Editing a nanobody against a thioredoxin-like protein from Geomicrobium

The target is a Geomicrobium protein with a thioredoxin-like fold, possibly shown here as just one domain.

Target sequence: MIAELSEQQFNEYERGYVLVVSPFCYTCQIAERFVYEASKVCGIEGSVYKINLQLTKHVAEKEQIMSVPTLLYKDGEHRERLVTMKSVLNVVHWMSAREEEH

The site spans the target's N-terminal stretch from A3 to Y17, a loop and strand from G43 to Y49, and nearby Y73 and E99. The binder is a nanobody, with three variable loops (CDR1, CDR2 and CDR3) on a framework.

Starting sequence: QVQLVESGGGLVQAGGSLRLSCAASGRTRSINFIGWFRQAPGKEREIVGAINWLVSTTYYADSVRGRVTISRDYAQNTVYLQMNSLKPEDTAVYYCAASLGRRLALIFLAGYYQYWGQGTQVTVSS

Predicted starting complex, target first:
Amino acid sequence: MIAELSEQQFNEYERGYVLVVSPFCYTCQIAERFVYEASKVCGIEGSVYKINLQLTKHVAEKEQIMSVPTLLYKDGEHRERLVTMKSVLNVVHWMSAREEEH
Amino acid sequence: QVQLVESGGGLVQAGGSLRLSCAASGRTRSINFIGWFRQAPGKEREIVGAINWLVSTTYYADSVRGRVTISRDYAQNTVYLQMNSLKPEDTAVYYCAASLGRRLALIFLAGYYQYWGQGTQVTVSS
Repeated sequence: MIAELSEQQFNEYERGYVLVVSPFCYTCQIAERFVYEASKVCGIEGSVYKINLQLTKHVAEKEQIMSVPTLLYKDGEHRERLVTMKSVLNVVHWMSAREEEH
Repeated sequence: QVQLVESGGGLVQAGGSLRLSCAASGRTRSINFIGWFRQAPGKEREIVGAINWLVSTTYYADSVRGRVTISRDYAQNTVYLQMNSLKPEDTAVYYCAASLGRRLALIFLAGYYQYWGQGTQVTVSS
């Protein structure tokens, strides 16, 4: 459902959401479903992506990713993250707050 | 501040093929979607298809499905519209457009797009 970015595509992606996952991660599968559904509710499903931590280790170091799943919001150099995704509604509220800033 | 320039239009016989180009410049990292539209004389501008700028996922209007392919050249910030099995009813001015919008459900609407090229004429003869 959510498209996976290469490291180059992650670096090109200026503004929006990236879910950081790894293989064989059950909680990541749950988080992906929550993020996808929340993105539809928020009307931003065209700017939500994921990265596979094992394939993007330089990004993990640069972005200081400490756990998976992690939902990143990027806006230029600005970063925000959500590390506990309890429900679709939880993610909707988090995304909506970022979208209200403009 | 996105500029778009179409090229590759011209006269082609029915059954032929043609590839249009859309060169993007300016703040291209802000683009989320590129759409291809066309407008035949006396008709409303209509969607042909769209491409997600970052990951190149493509979307096509039912009327052209199977006959067109949209692709992106990452190195040159250029999107292509490959048209095959051309018919006289494909005669139109073709436009590329860019949207900074993030709502996927709206990508087929002309109003979703903020930046437009000048258009390139495609004429398909019998």

Positions are counted straight along each chain, without an antibody numbering scheme. Nothing here is measured: every structure and every effect on binding is a model's prediction. Each mutant is made from the best design so far and compared with it.

1. Problem: The binder's A105, in CDR3, only grazes the target's E45. What does A to E at position 105 do? Solution: The edit is computed to be about neutral, and the starting design stays. E105 finds no steady partner, which may be why its charge matters so little.

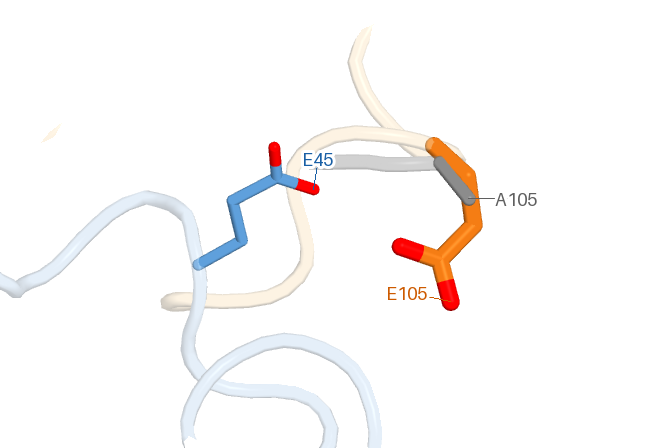
A to E at position 105 near the target's E45, with the old side chain in gray, the new one in orange and target residues in blue. Here and below, any dashes link polar atoms that lie close in one sampled model; some don't hold up in repeat predictions, and the text doesn't count them.

2. Problem: In CDR1, F33 rests on the target's G46. In CDR3, R102 lies against the target's I44 and S47, pairs backbones with G46 and forms a salt bridge with E99, though it is near the positive R15. How do F to L at position 33 and R to S at position 102 fare? Solution: They are expected to hurt and are dropped. L33 has no steady contact. S102 holds the target's loop, hydrogen bonding to S47, but loses the E99 bridge, a plausible cost.

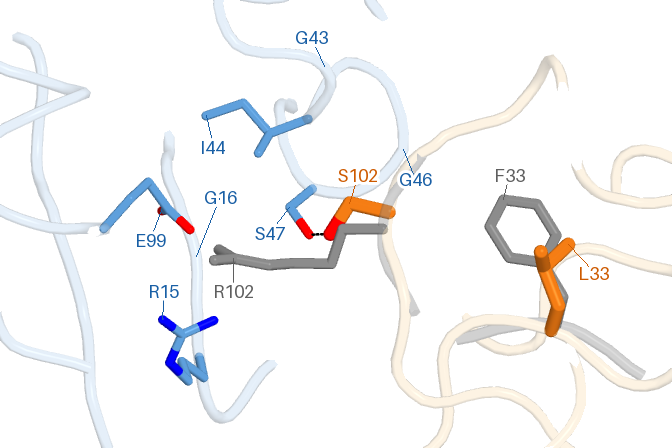
The edits to L33 and S102, with the target's I44, G46, S47 and E99.

3. Problem: With the same contacts at stake, what about F to D at position 33 and R to Y at position 102? Solution: This mutant is a much poorer predicted binder. D33 loses the target's G46, while Y102 lies along the loop and hydrogen bonds to E99. A neutral hydrogen bond may be a weak substitute for a charge pair, though the aspartate could also be responsible.

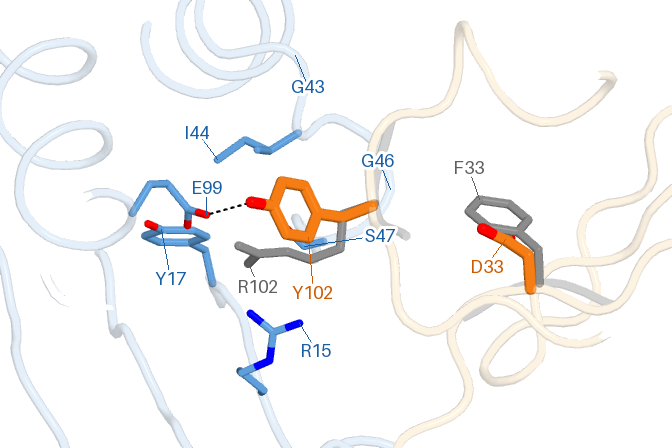
The edits to D33 and Y102, with the target's I44, G46, S47 and E99.

4. Problem: S30 in CDR1 brushes the target's E14, as A105 does E45. What comes of S to N at position 30 and A to R at position 105? Solution: The pair is computed to be favorable and becomes the best design so far. N30 still only skims the target's E14, and R105 skims K40. However, the binder's framework Y74 gains packing on the target's Q8 and E12 and a hydrogen bond to E12. The benefit may be indirect, and neither edit can be credited alone.

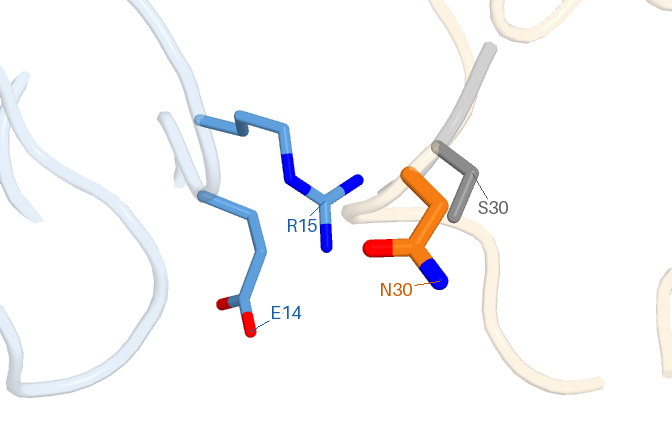
S to N at position 30, near the target's E14 and R15.

5. Problem: N30 is at the edge of the target's E14, and R103 in CDR3 grazes C42, G43 and I44. What follows from N to R at position 30 and R to T at position 103? Solution: Predicted binding is essentially unchanged, so neither is kept. R30 forms salt bridges with the target's E14 and D75 but presses against the positive R15. T103 rests on the target's G43, and the binder's R102 loses a backbone hydrogen bond to S47. Gains and losses may cancel.

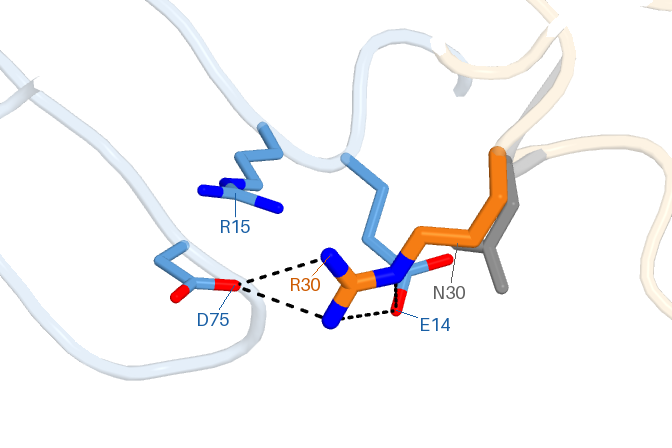
N to R at position 30, with the target's E14, R15 and D75.

6. Problem: L54 in CDR2 nestles among the target's L5, Q9, E12, Y13 and Y49, with a backbone hydrogen bond to Q9. L104 in CDR3 touches the target's E45 and pairs backbones with G43. What happens with L to N at position 54 and L to P at position 104? Solution: These edits are expected to hurt badly. The model cannot place the binder with confidence, so new contacts are unknown. Asparagine may suit the largely nonpolar patch poorly, and proline restricts the backbone and has no NH to donate.

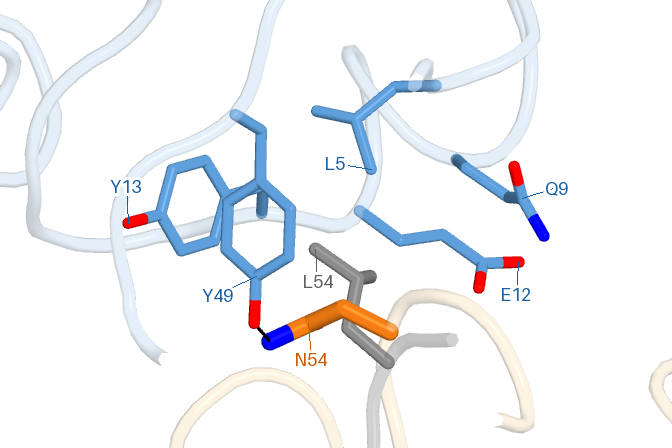
L to N at position 54, with the target's L5, Q9, E12, Y13 and Y49.

7. Problem: N30 and R105 make only glancing contact with the target's E14 and K40. What is the effect of N to G at position 30 and R to Q at position 105? Solution: The result is a poorer predicted binder. G30 still brushes E14, and Q105 has no lasting contact. The binder's Y74 loses its hold on the target's Q8 and E12, again suggesting an indirect effect.

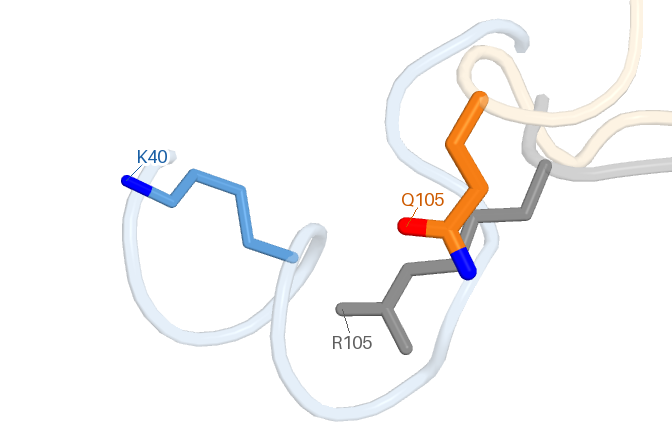
R to Q at position 105, near the target's K40.

8. Problem: R29 in CDR1 has a salt bridge with the target's E14 and a hydrogen bond to the N11 backbone, while R103 skims C42 to I44. How do R to T at position 29 and R to A at position 103 compare? Solution: Together they are computed to be unfavorable. T29 only hydrogen bonds to E14, and A103 grazes G43. The binder's F33 settles on the target's G46, but R102 and L104 lose backbone hydrogen bonds to S47 and G43. The lost charge pair or a looser CDR3 could be the cause.

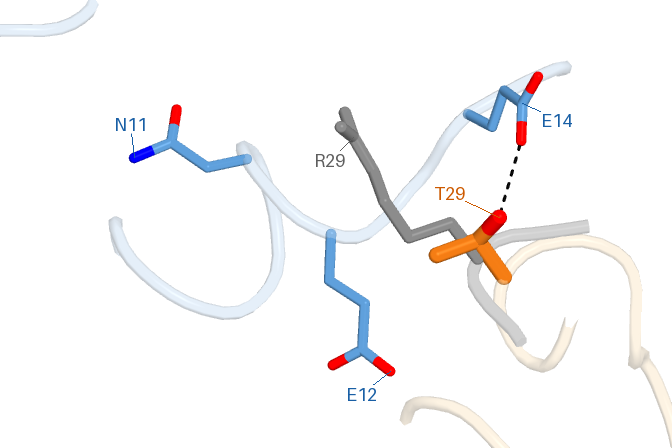
R to T at position 29, with the target's N11, E12 and E14.

9. Problem: F33 now only brushes the target's G46 and S47. R102 lies against G16, I44 and S47, with a backbone hydrogen bond to S47 and the E99 bridge. What do F to L at position 33 and R to L at position 102 bring? Solution: Predicted binding is far poorer. L33 has no steady partner, L102 touches just G46, and the binder's V55 leaves the target's A3. Leucine apparently cannot replace arginine's reach and charge.

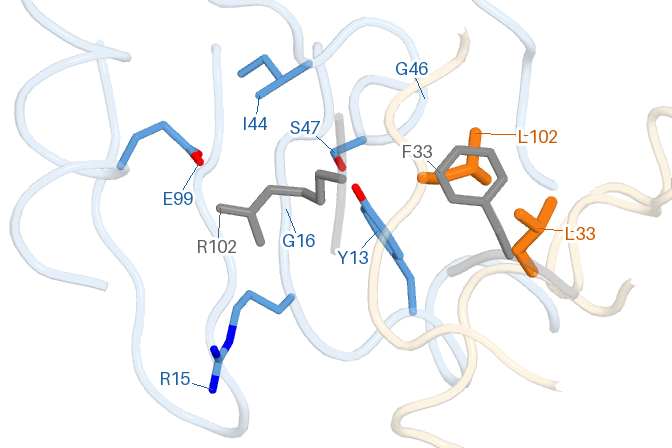
The edits to L33 and L102, with the target's G16, I44, G46, S47 and E99.

10. Problem: N30 grazes the target's E14, and R102 links the target's loop to E99. Where do N to R at position 30 and R to I at position 102 lead? Solution: The model expects them to hurt greatly. R30 touches E14 and forms a salt bridge with D75. I102 keeps I44 and S47 but loses G16 and E99, and the binder's V55 again leaves A3. Since R30 appears in the neutral mutant 5, isoleucine is the likelier cause.

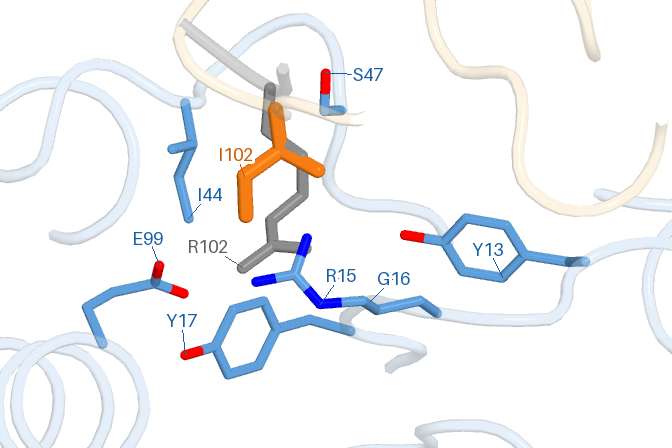
R to I at position 102, with the target's G16, I44, S47 and E99.

11. Problem: R29 engages the target's N11 and E14, and N32, also in CDR1, skims Y13. What about R to D at position 29 and N to S at position 32? Solution: The combination is computed to be strongly unfavorable. S32 makes no steady contact, and D29 puts a negative charge beside the target's E14, probably turning attraction into repulsion.

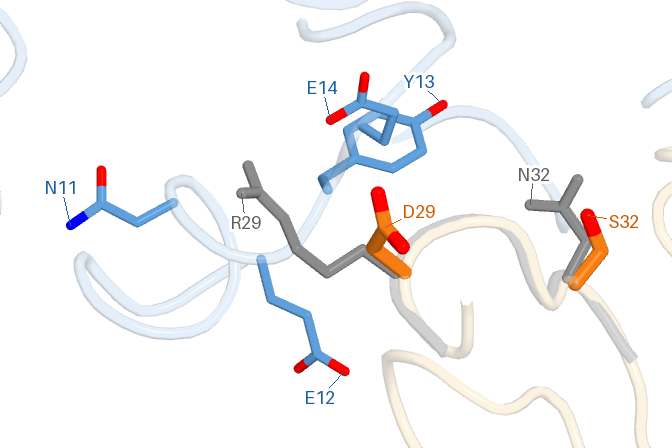
The edits to D29 and S32, with the target's N11, E12, Y13 and E14.

12. Problem: R102 contacts the target's G16, I44, S47 and E99. What does R to W at position 102 do by itself? Solution: It is expected to hurt, and arginine stays. W102 spreads over the target's R15, G16, Y17, I44, S47 and E99 and keeps the backbone hydrogen bond. Broader packing apparently does not repay the lost salt bridge.

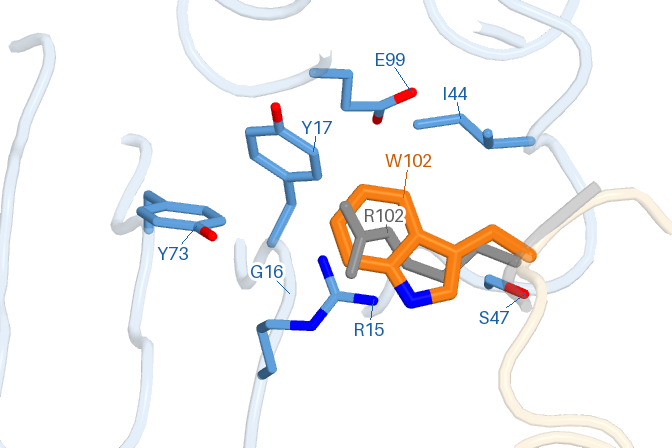
R to W at position 102, with the target's R15, G16, Y17, I44, S47 and E99.

13. Problem: N30 brushes the target's E14, and L54 sits among L5, Q9, E12, Y13 and Y49. How do N to L at position 30 and L to V at position 54 fare? Solution: This is a better predicted binder, and both edits carry forward. L30 lies against the target's E14 and R15, while V54 keeps Y13, Y49 and the backbone bond to Q9. The binder's R27 gains a salt bridge with E14 and R29 settles on E12, although W53, R72 and Y74 lose polar links to E12. A snugger CDR1 may explain the gain, but the edits are not tested separately.

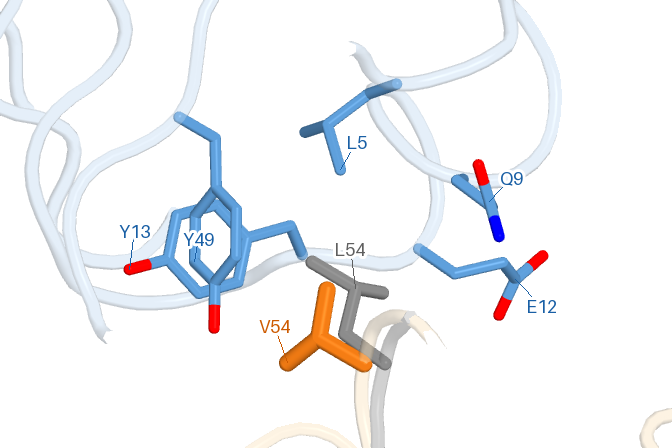
L to V at position 54, with the target's L5, Q9, E12, Y13 and Y49.

14. Problem: N52 in CDR2 hydrogen bonds to the target's Y49 and the G46 backbone, and V54 rests on Y13 and Y49. What results from N to F at position 52 and V to T at position 54? Solution: The pair is computed to be very unfavorable, and no reliable binding arrangement emerges. Phenylalanine cannot make asparagine's side-chain hydrogen bonds, and threonine brings a hydroxyl to an aromatic patch. Either could be to blame.

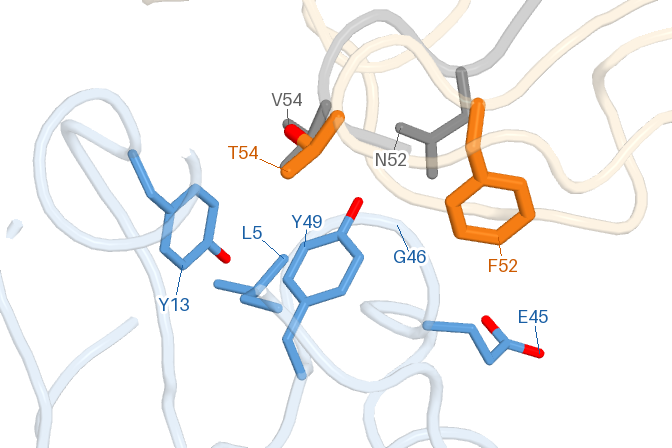
The edits to F52 and T54, with the target's Y13, G46 and Y49.

15. Problem: F33 grazes the target's S47, while R102 now lies on Y17, I44 and S47 and still bridges to E99. What follows F to S at position 33 and R to E at position 102? Solution: The mutant is a far poorer predicted binder. S33 has no steady contact, and E102 stays on the loop but likely repels the target's E99. The binder's L30 and N52 also lose their contacts with R15 and G46.

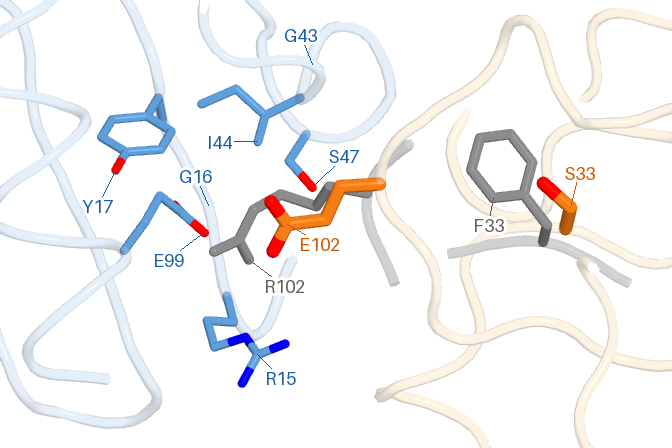
The edits to S33 and E102, with the target's Y17, I44, S47 and E99.

16. Problem: F33 skims the target's S47, and V54 touches Q9, Y13 and Y49. What is the effect of F to T at position 33 and V to F at position 54? Solution: They are expected to hurt considerably. T33 finds no partner. F54 keeps the Q9 bond and lies on E12 and Y13 but leaves Y49. The ring may be too bulky here, though threonine's share is unknown.

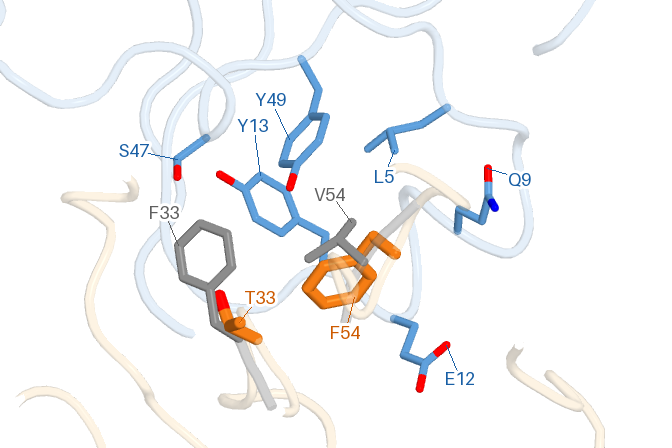
The edits to T33 and F54, with the target's Q9, E12, Y13, S47 and Y49.

17. Problem: N52 hydrogen bonds to the target's G46 backbone and Y49. How does N to D at position 52 turn out? Solution: This one edit is computed to be strongly unfavorable. D52 still bonds to Y49 and packs against it, but the G46 bond disappears, and the binder's L30 leaves the target's R15. Aspartate has asparagine's shape without its NH2 donor, which G46 probably needs.

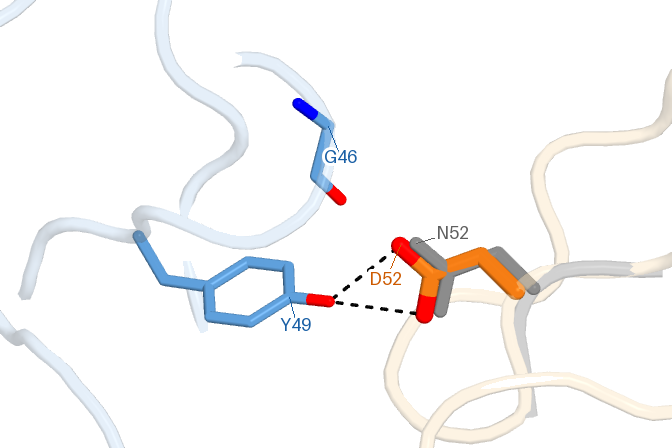
N to D at position 52, with the target's G46 and Y49.

18. Problem: F33 only just reaches the target's S47. What does F to G at position 33 do? Solution: It is expected to help and joins the best design so far. G33 makes no steady contact, but the binder's R29 settles on the target's E14, R72 regains a salt bridge with E12, and L104 rests on G46. Removing the side chain may let the loops adjust. Other replacements here came with second edits, so they cannot show whether glycine is special.

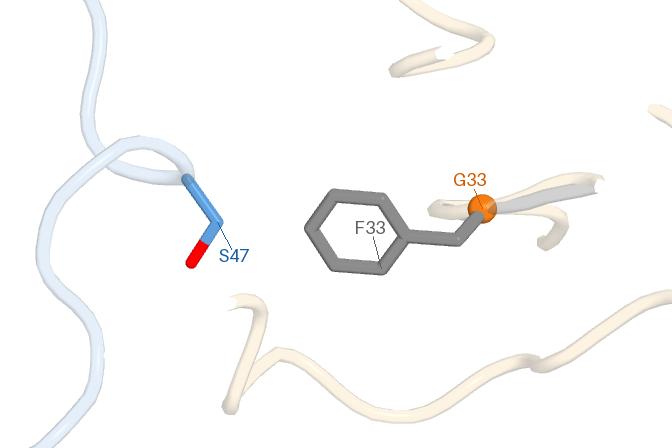
F to G at position 33, near the target's S47.

19. Problem: R29 lies against the target's E12 and E14, and R102 holds Y17, I44, S47 and E99. What comes of R to L at position 29 and R to Q at position 102? Solution: The outcome is a much poorer predicted binder, and both are dropped. L29 keeps the same packing, without a positive charge near the glutamates. Q102 retains I44 and the S47 backbone bond but loses Y17 and E99, probably the larger cost.

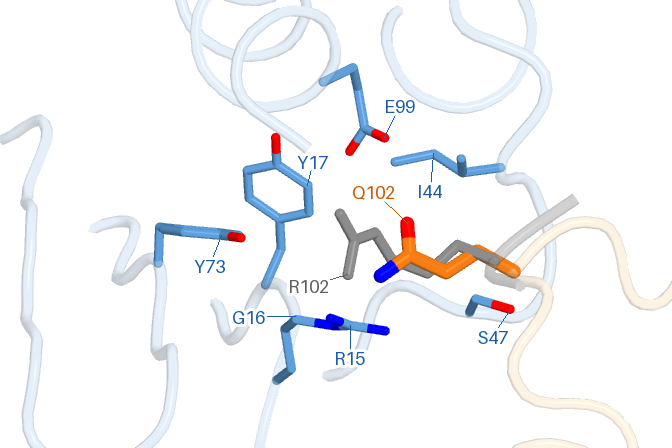
R to Q at position 102, with the target's Y17, I44, S47 and E99.

The best design overall is mutant 18, a far better predicted binder than the start, with a confidently modelled interface. It carries S to L at position 30, F to G at position 33, L to V at position 54 and A to R at position 105.

Final sequence: QVQLVESGGGLVQAGGSLRLSCAASGRTRLINGIGWFRQAPGKEREIVGAINWVVSTTYYADSVRGRVTISRDYAQNTVYLQMNSLKPEDTAVYYCAASLGRRLRLIFLAGYYQYWGQGTQVTVSS

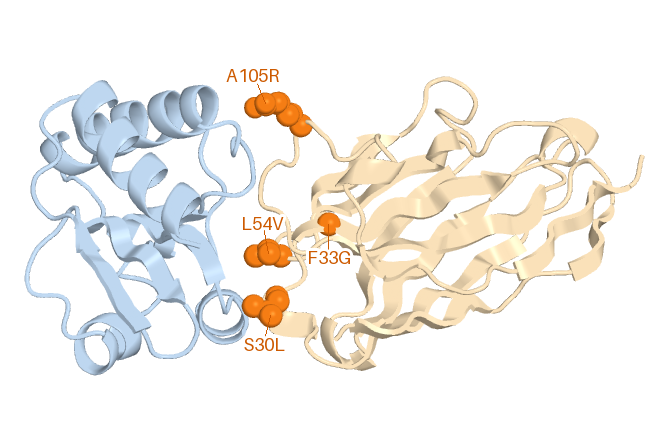
The final complex, with the target in pale blue, the binder in pale orange and side chains that differ from the start as orange spheres.

So what does this target want? The predictions favor arginine at binder position 102, long enough to lie along the target's I44 and S47 and positive enough to pair with E99. Every mutant that replaces it fares worse, though only tryptophan is tested alone. In CDR2 they favor asparagine at 52, bonding to the target's G46 and Y49, and a modest aliphatic side chain at 54 against Y13 and Y49, with the binder's V55 alongside.

Around the target's acidic E12 and E14, the favored design has arginines at 27, 29 and 72, and leucine at 30 lying on E14 and R15. Its L104 rests on the target's G46 and S47. Glycine at 33 seems to help indirectly, while arginine at 105 is supported only by paired edits.

The predictions argue against negative charge at binder positions 29, 52 and 102 and, less certainly, against polar or aromatic side chains at 54, a ring at 52 and proline at 104.